The target is a bacterial cytoplasmic protein.

Target sequence: MREFDYDLDYKNLDLRAQPELYRVGRGEQGVLLVEPYKSEILPHWRFATPQIATESSDTIYQMFLDYLAADDFVGADMARKFIQMGFTRARRYANHKGGKKYKGVVPDDKKGQSGAHGREELPRQIEDPIKAESARIFKEKWDLCRENQTYLDMKAEHRERYKEIE

Starting nanobody sequence: QVQLQESGGGLVQAGGSLRLSCAASGSTSNIRGMGWYRQAPGKEREFVAAITSRGVEIYRDSVKGRFTISRDNAKNTVYLQMNSLKPEDTAVYYCAARERGSKPLRYYWGQGTQVTVSS

Structure prediction before any mutation:
Amino acid sequence: MREFDYDLDYKNLDLRAQPELYRVGRGEQGVLLVEPYKSEILPHWRFATPQIATESSDTIYQMFLDYLAADDFVGADMARKFIQMGFTRARRYANHKGGKKYKGVVPDDKKGQSGAHGREELPRQIEDPIKAESARIFKEKWDLCRENQTYLDMKAEHRERYKEIE
Amino acid sequence: QVQLQESGGGLVQAGGSLRLSCAASGSTSNIRGMGWYRQAPGKEREFVAAITSRGVEIYRDSVKGRFTISRDNAKNTVYLQMNSLKPEDTAVYYCAARERGSKPLRYYWGQGTQVTVSS
């Protein structure tokens, strides 16, 4: 299974026009890189309170369904990644002071990529219940995306068509 | 360019059924897919169901198993069969058609048809 391709020049690419360049990768890899979807979805992505998380996750989940209906797998997968990031980011804030999971800054050659990048994880705090509830709300929508049979079928078709799986 | 005409709305008791129709006319050669959205008073318009150009059916989780979308390509018409209707299904239902290949995606909308489900 191929990894997400961090070597592409995403700021100069239109992945709706060239979906063959899109690799799903793992988790939420590339969620802040792939255009036009990042620019379409990010303005709706917020998690600070349960009310905000409900509104944000409902909006992005509707976008997920809209992308599927438009036969736009890359858009649907990007919406799923934003919903997943809503969960992971809210969990990070629930468990870590100021939302900072790792000590230090992201190396310049790794900016826009997910993961530790060689950084040490900071100590966990006592759980913040507001951020934990925001995370639960995003988790619910993330589960709906992952269980959607149309999404699963389109993902398998994308991987086969563009040789993501050899 | 593209006109969408909905029909089949009305008043029905909870547990009842309705069948909505949406006929597309005009410059229909570039319509990629068609679907249904709904809007209850004081709420935002929400996705209900769609059928893609490849015939793939997509449903909002709250209607899955109760609603069925279908298409007659010869008539450029989509249907929404709504069974086991609940009061929360009360809304204006809008037909939507998606233009193929546009950036951003362009939608054509019908004028809407009222569905009212009494308890």
């Amino acid at each position: 299974m191929r990894e997400f391709d961090y070597d592409l020049d995403y700021k100069n690419l239109d992945l709706r026009a060239q979906p063959e360049l899109y690799r799903v990768g793992r988790g939420e890899q590339g969620v802040l890189l792939v255009e036009p979807y990042k620019s379409e979805i990010l303005p709706h992505w917020r998690f600070a309170t349960p009310q905000i998380a409900t509104e944000s996750s409902d909006t992005i989940y509707q976008m997920f369904l809209d992308y599927l209906a438009a036969d736009d797998f890359v858009g649907a997968d990007m919406a799923r990644k934003f919903i997943q990031m809503g969960f992971t980011r809210a969990r990070r804030y629930a468990n870590h002071k100021g939302g900072k999971k790792y000590k230090g800054v992201v190396p310049d050659d790794k900016k826009g990529q997910s993961g530790a990048h060689g950084r040490e994880e900071l100590p966990r705090q006592i759980e913040d219940p507001i951020k934990a509830e925001s995370a639960r709300i995003f988790k619910e929508k993330w589960d709906l995306c992952r269980e959607n049979q149309t999404y699963l079928d389109m993902k398998a078709e994308h991987r086969e068509r563009y040789k993501e799986i050899e | 360019q593209v006109q969408l005409q909905e029909s089949g709305g009305g008043l029905v008791q909870a547990g009842g059924s309705l069948r909505l129709s949406c006929a597309a006319s005009g410059s229909t050669s570039n319509i990629r897919g068609m679907g249904w959205y709904r809007q209850a008073p004081g709420k935002e318009r929400e996705f209900v169901a769609a059928i893609t150009s490849r015939g793939v059916e997509i449903y909002r989780d709250s209607v899955k198993g109760r609603f069925t979308i279908s298409r007659d390509n010869a008539k450029n018409t989509v249907y929404l069969q709504m069974n086991s209707l609940k009061p929360e299904d009360t809304a204006v239902y809008y037909c939507a058609a998606r233009e193929r290949g546009s950036k951003p995606l362009r939608y054509y909308w019908g004028q809407g048809t009222q569905v009212t489900v009494s308890s």

All structures and binding effects here are predicted by computation, and none is measured.

The first design changes I to M at position 58, in the binder's CDR2, where the isoleucine rests against target L68, A69 and T150. With this mutation in place, the binder is predicted to underperform the running best, for now the starting sequence. The variant has no reliable pose, but a flexible methionine may fit this patch less snugly than a branched isoleucine.

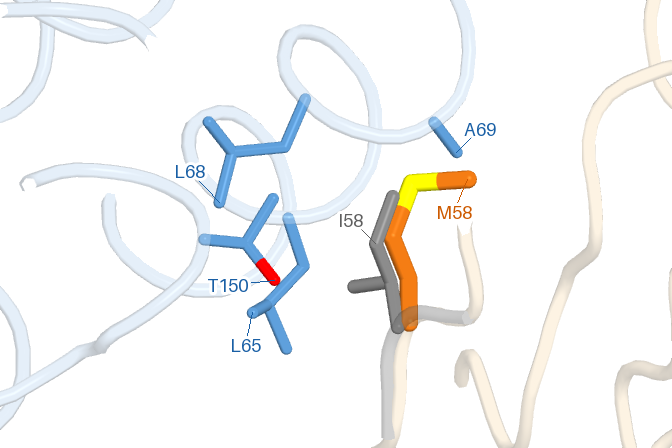
I to M at position 58, overlaid on the earlier pose, with the old side chain gray, the new one orange and target L65, L68, A69 and T150 blue. Here and below, any dashes link polar atoms that lie close in one sampled model; some don't hold up in repeat predictions, and the text doesn't count them.

The next design pairs R to I at position 32, in CDR1, with I to S at position 58. R32 forms a salt bridge with target D71, and I58 sits as before. Now, when it comes to this pair, predicted binding gets worse. No dependable pose emerges, and either the lost charge or the lost hydrophobic bulk could be responsible.

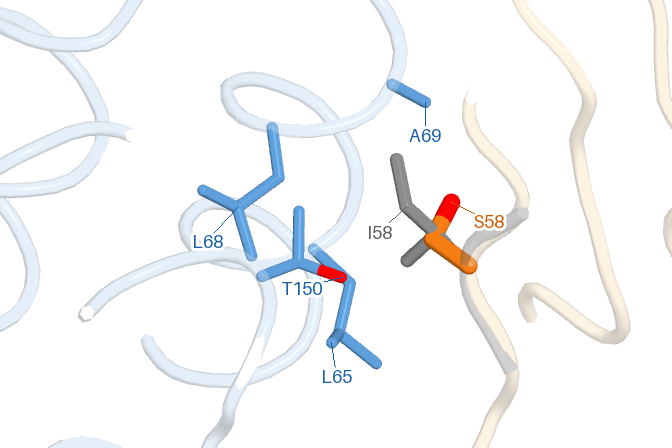
I to S at position 58, overlaid near target L65, L68, A69 and T150.

R to Y at position 32 comes with R to G at position 54, in CDR2. Both arginines pair with target D71, and R54 also reaches target E157. These mutations, when placed in the running best, shift computed binding unfavorably. The new contacts are uncertain, though removing positive charge beside acidic residues is a plausible cost.

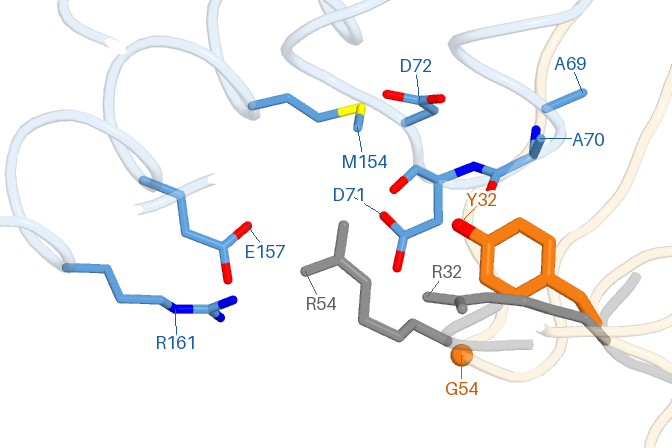
R to Y at position 32 and R to G at position 54, overlaid near target D71 and E157.

T to L at position 52 alters a CDR2 residue lying against target A69. The binder bearing it is predicted to stick to the target worse than the running best. It cannot be placed with confidence; perhaps leucine is too large so close to the helix.

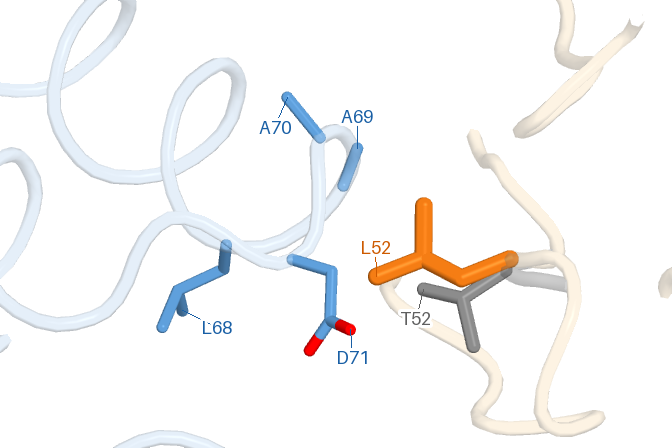
T to L at position 52, overlaid near target L68 through D71.

In CDR3, R to F at position 98 replaces an arginine leaning on target A69 and A70. Basically, this mutation pushes predicted binding upward, and it is carried forward. F98 contacts A69, while binder E57 gains a backbone hydrogen bond to target T150 and binder Y107 settles against target D66. An aromatic ring probably suits the nonpolar alanine surface better than a charged side chain does.

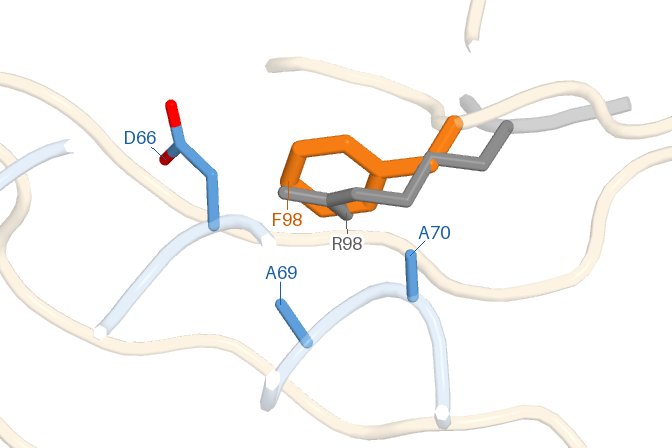
R to F at position 98, with target D66, A69 and A70.

I to W at position 58 replaces the isoleucine now touching target L68 and A69. With tryptophan in place, the binder is predicted to underperform the running best by a wide margin. There is no trustworthy pose, but the indole is likely too bulky for this spot.

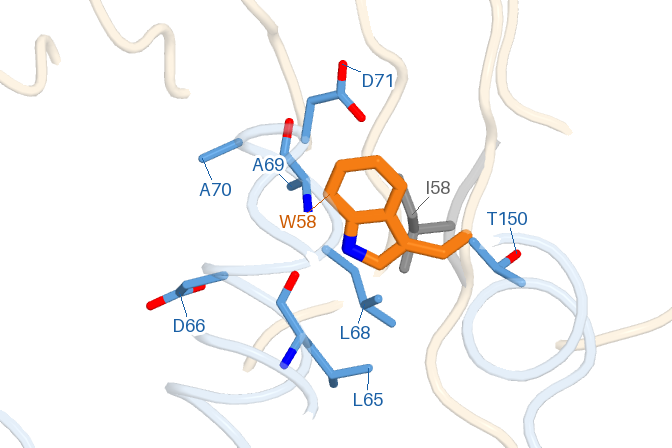
I to W at position 58, overlaid near target L65, L68, A69 and T150.

A to S at position 50, in CDR2, accompanies Y to W at position 107, in CDR3. A50 touches target A69, while Y107 lies against target D66 and hydrogen bonds to it. For this pair, modelled binding gets much worse, leaving no clear pose. Losing the tyrosine hydroxyl could matter, as could putting a polar group against A69.

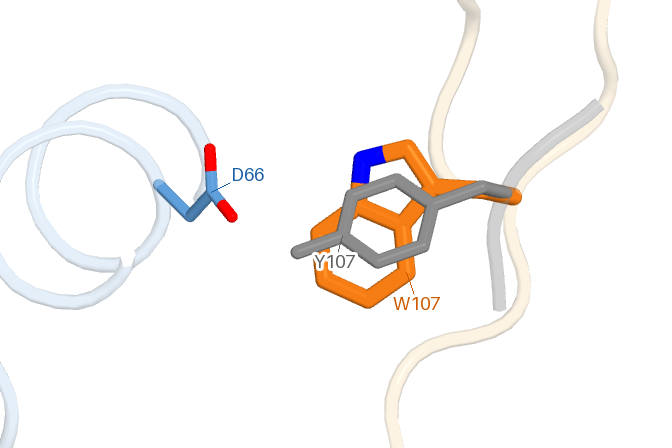
Y to W at position 107, overlaid near target D66.

R to K at position 100 changes a CDR3 residue that only grazes target A70. Placed in the running best, it leaves predicted binding about where it was and is not kept. The lysine finds no lasting contact, so there seems little at stake in this exchange of positive charges.

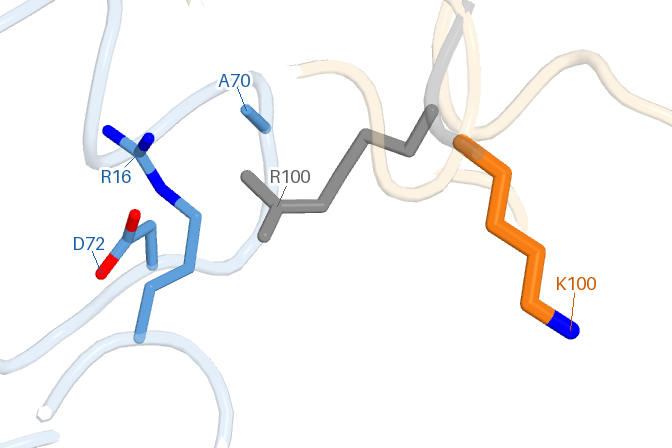
R to K at position 100, with target R16, A70 and D72.

P to G at position 104 removes a CDR3 proline that brushes target R16. The binder bearing it is predicted to stick far better than the running best and takes its place. G104 merely skims target R16 and E40, so contacts do not explain the gain. Glycine may let the loop adopt a shape that proline forbids.

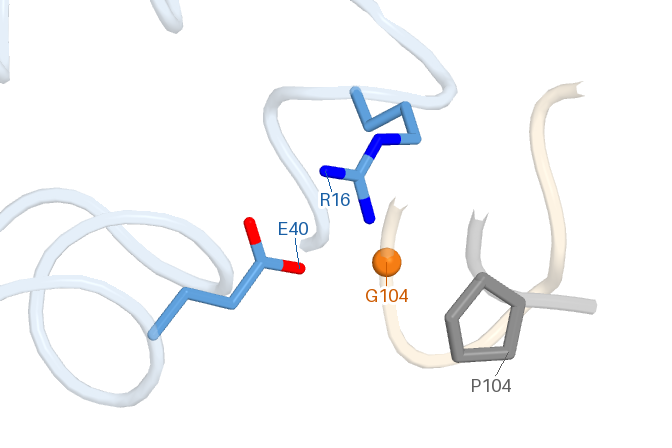
P to G at position 104, with target R16 and E40.

I to E at position 58 puts a carboxylate where isoleucine meets target L68, A69 and T150. This pushes computed binding sharply downward. No pose is convincing, but burying a charge against a mostly nonpolar patch would be expensive.

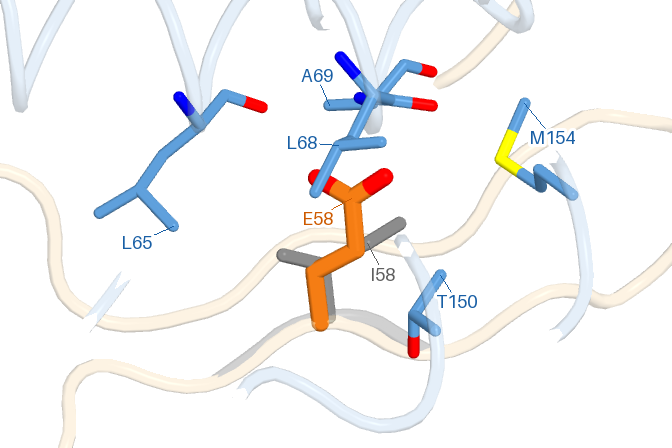
I to E at position 58, overlaid near target L65, L68, A69 and T150.

R to S at position 32 shortens a side chain that by now rests on target A70 instead of pairing with D71. With serine in place, the binder roughly matches the running best in predicted binding, and the mutation is set aside. S32 scarcely reaches target A69 and A70, and binder R100 loses its packing against target R16. The arginine at 32 appears dispensable in this background.

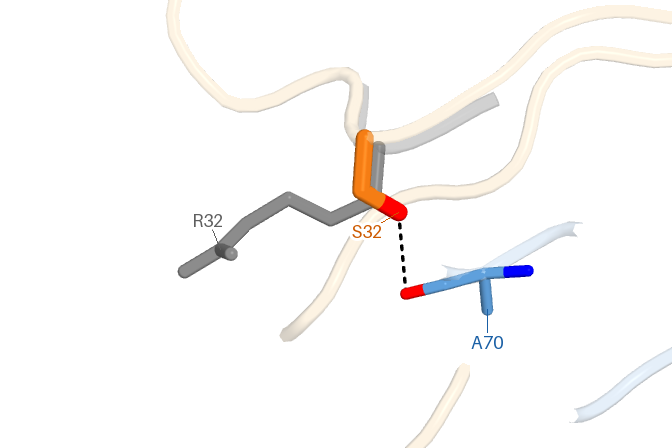
R to S at position 32, with target A70.

R to L at position 32 replaces the same arginine on target A70. When it comes to leucine, expected binding stays about where it was, and the running best is unchanged. L32 keeps the A70 contact, binder R100 gains a salt bridge to target D72, and binder A50 slips off target A69. These changes may offset one another.

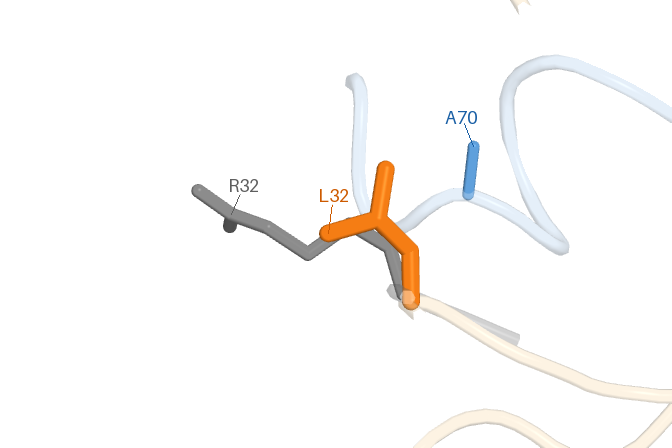
R to L at position 32, with target A70.

T to S at position 52 takes a methyl group from the threonine against target A69. In the running best, this shifts predicted binding very unfavorably, and the pose becomes uncertain. Since leucine also loses ground here, the site seems to prefer threonine's particular size and branching.

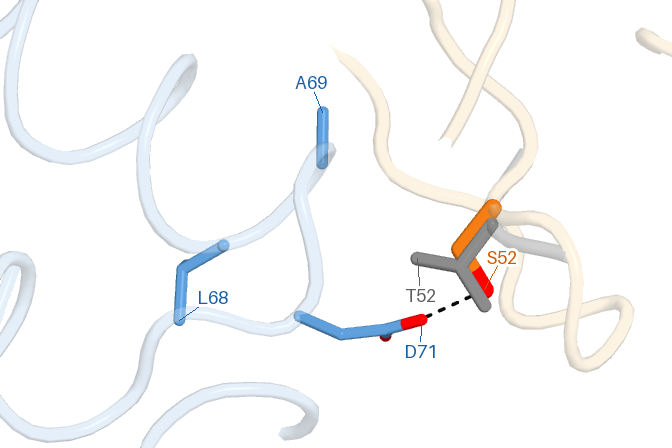
T to S at position 52, overlaid near target L68, A69 and D71.

G to W at position 101 adds a large ring where CDR3 lightly touches target R16. The binder bearing it is expected to stick about as well as the running best, which stays as it is. W101 also makes only glancing contact with R16, suggesting that the ring lies mostly outside the interface.

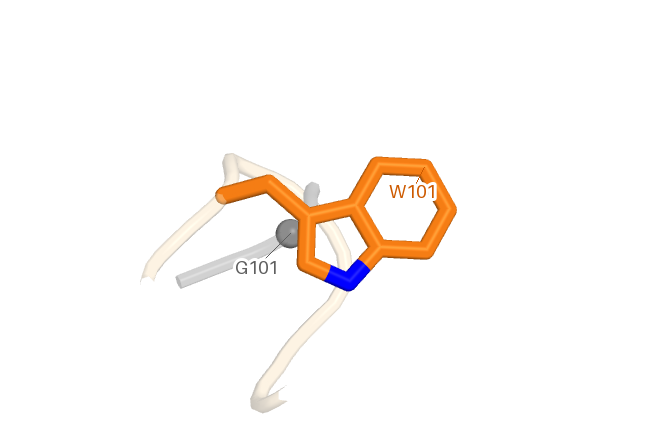
G to W at position 101, with no target residue near enough to draw.

R to N at position 32 arrives with V to R at position 56, in CDR2. R32 lies on target A70, and V56 just reaches target T150. Basically, the pair pushes modelled binding upward, and both are kept. N32 stays on A70, which binder F98 now contacts too. R56 lies along target T150 and M154 and forms a salt bridge with E157. That longer reach is a plausible explanation, although neither mutation is tested alone.

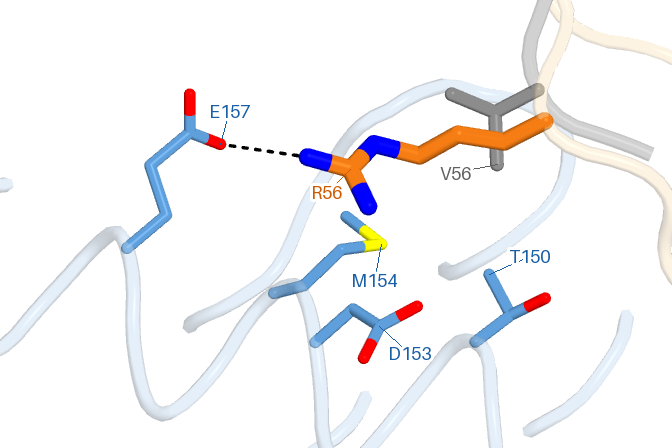
V to R at position 56, with target T150, D153, M154 and E157.

Next come A to L at position 50 and I to V at position 58. Both original residues touch target A69, and I58 also meets target L65, L68 and T150. With these in place, the binder is predicted to fall far short of the running best, with no reliable pose. Leucine might crowd the helix, valine might leave a gap, or both.

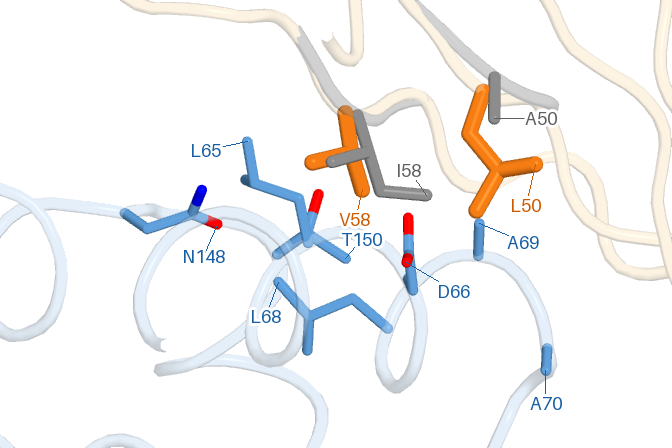
A to L at position 50 and I to V at position 58, overlaid near target L65, L68, A69 and T150.

R to L at position 56 is combined with R to Y at position 106, in CDR3. R56 contacts target T150, M154 and E157, whereas R106 has no stable partner. Now, with this pair, predicted binding gets better, giving a new running best. L56 gives up the salt bridge but still covers T150 and M154, suggesting that nonpolar packing suffices there, while Y106 makes no persistent contact. Binder R54 adds packing against target D71, R100 moves its hydrogen bond from the backbone of target R16 to that of A70, and binder G101 gains a backbone hydrogen bond to R16. Either mutation could drive this resettling.

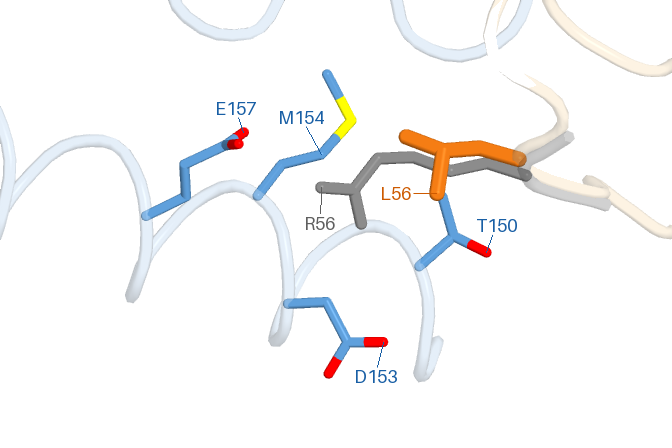
R to L at position 56, with target T150, D153, M154 and E157.

G to T at position 33, in CDR1, joins R to G at position 54. G33 grazes target A69, and R54 forms salt bridges with target D71 and E157. Placed in the running best, these mutations shift computed binding very unfavorably and are dropped. The pose is unresolved, so the cause could be the missing salt bridges, crowding by threonine, or both.

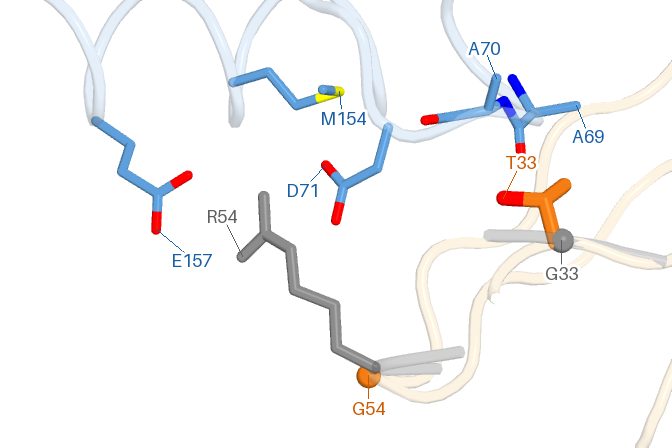
G to T at position 33 and R to G at position 54, overlaid near target A69, D71 and E157.

The best design overall carries N32, L56, F98, G104 and Y106. Its interface is confidently modelled, and it is predicted to bind far better than the start.

Final sequence: QVQLQESGGGLVQAGGSLRLSCAASGSTSNINGMGWYRQAPGKEREFVAAITSRGLEIYRDSVKGRFTISRDNAKNTVYLQMNSLKPEDTAVYYCAAFERGSKGLYYYWGQGTQVTVSS

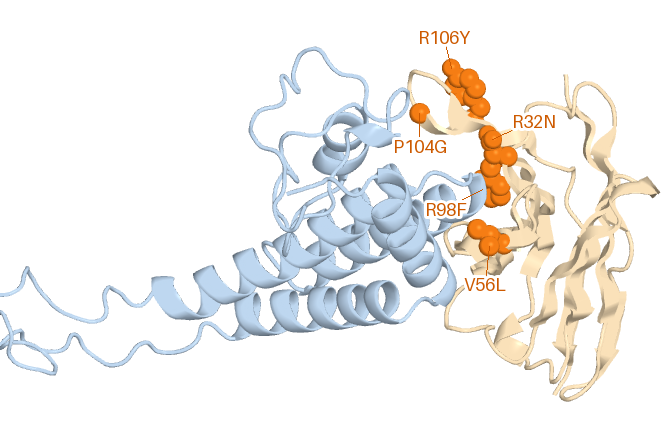
The final complex, with the target pale blue, the binder pale orange and side chains that differ from the start as orange spheres.

The predictions favor a binder that covers target L65, L68, A69, A70 and T150 with closely fitted, mostly nonpolar side chains. On the binder, that means isoleucine at 58, threonine at 52 and phenylalanine rather than arginine at 98. Paired mutations also suggest keeping position 50 small and giving 56 enough length to reach target M154.

Around this core, the favored design sets binder R54 against target D71 and E157, and binder Y37 and Y107 against target D66, while framework F47 covers target L65 and A69. None of these is tested in isolation. Glycine is strongly preferred to proline at binder position 104, perhaps for loop shape, whereas 32, 100 and 101 tolerate the single mutations tried. The predictions argue against making position 58 longer, bulkier or negatively charged, against enlarging or trimming 52, and, more tentatively, against removing the arginine at 54.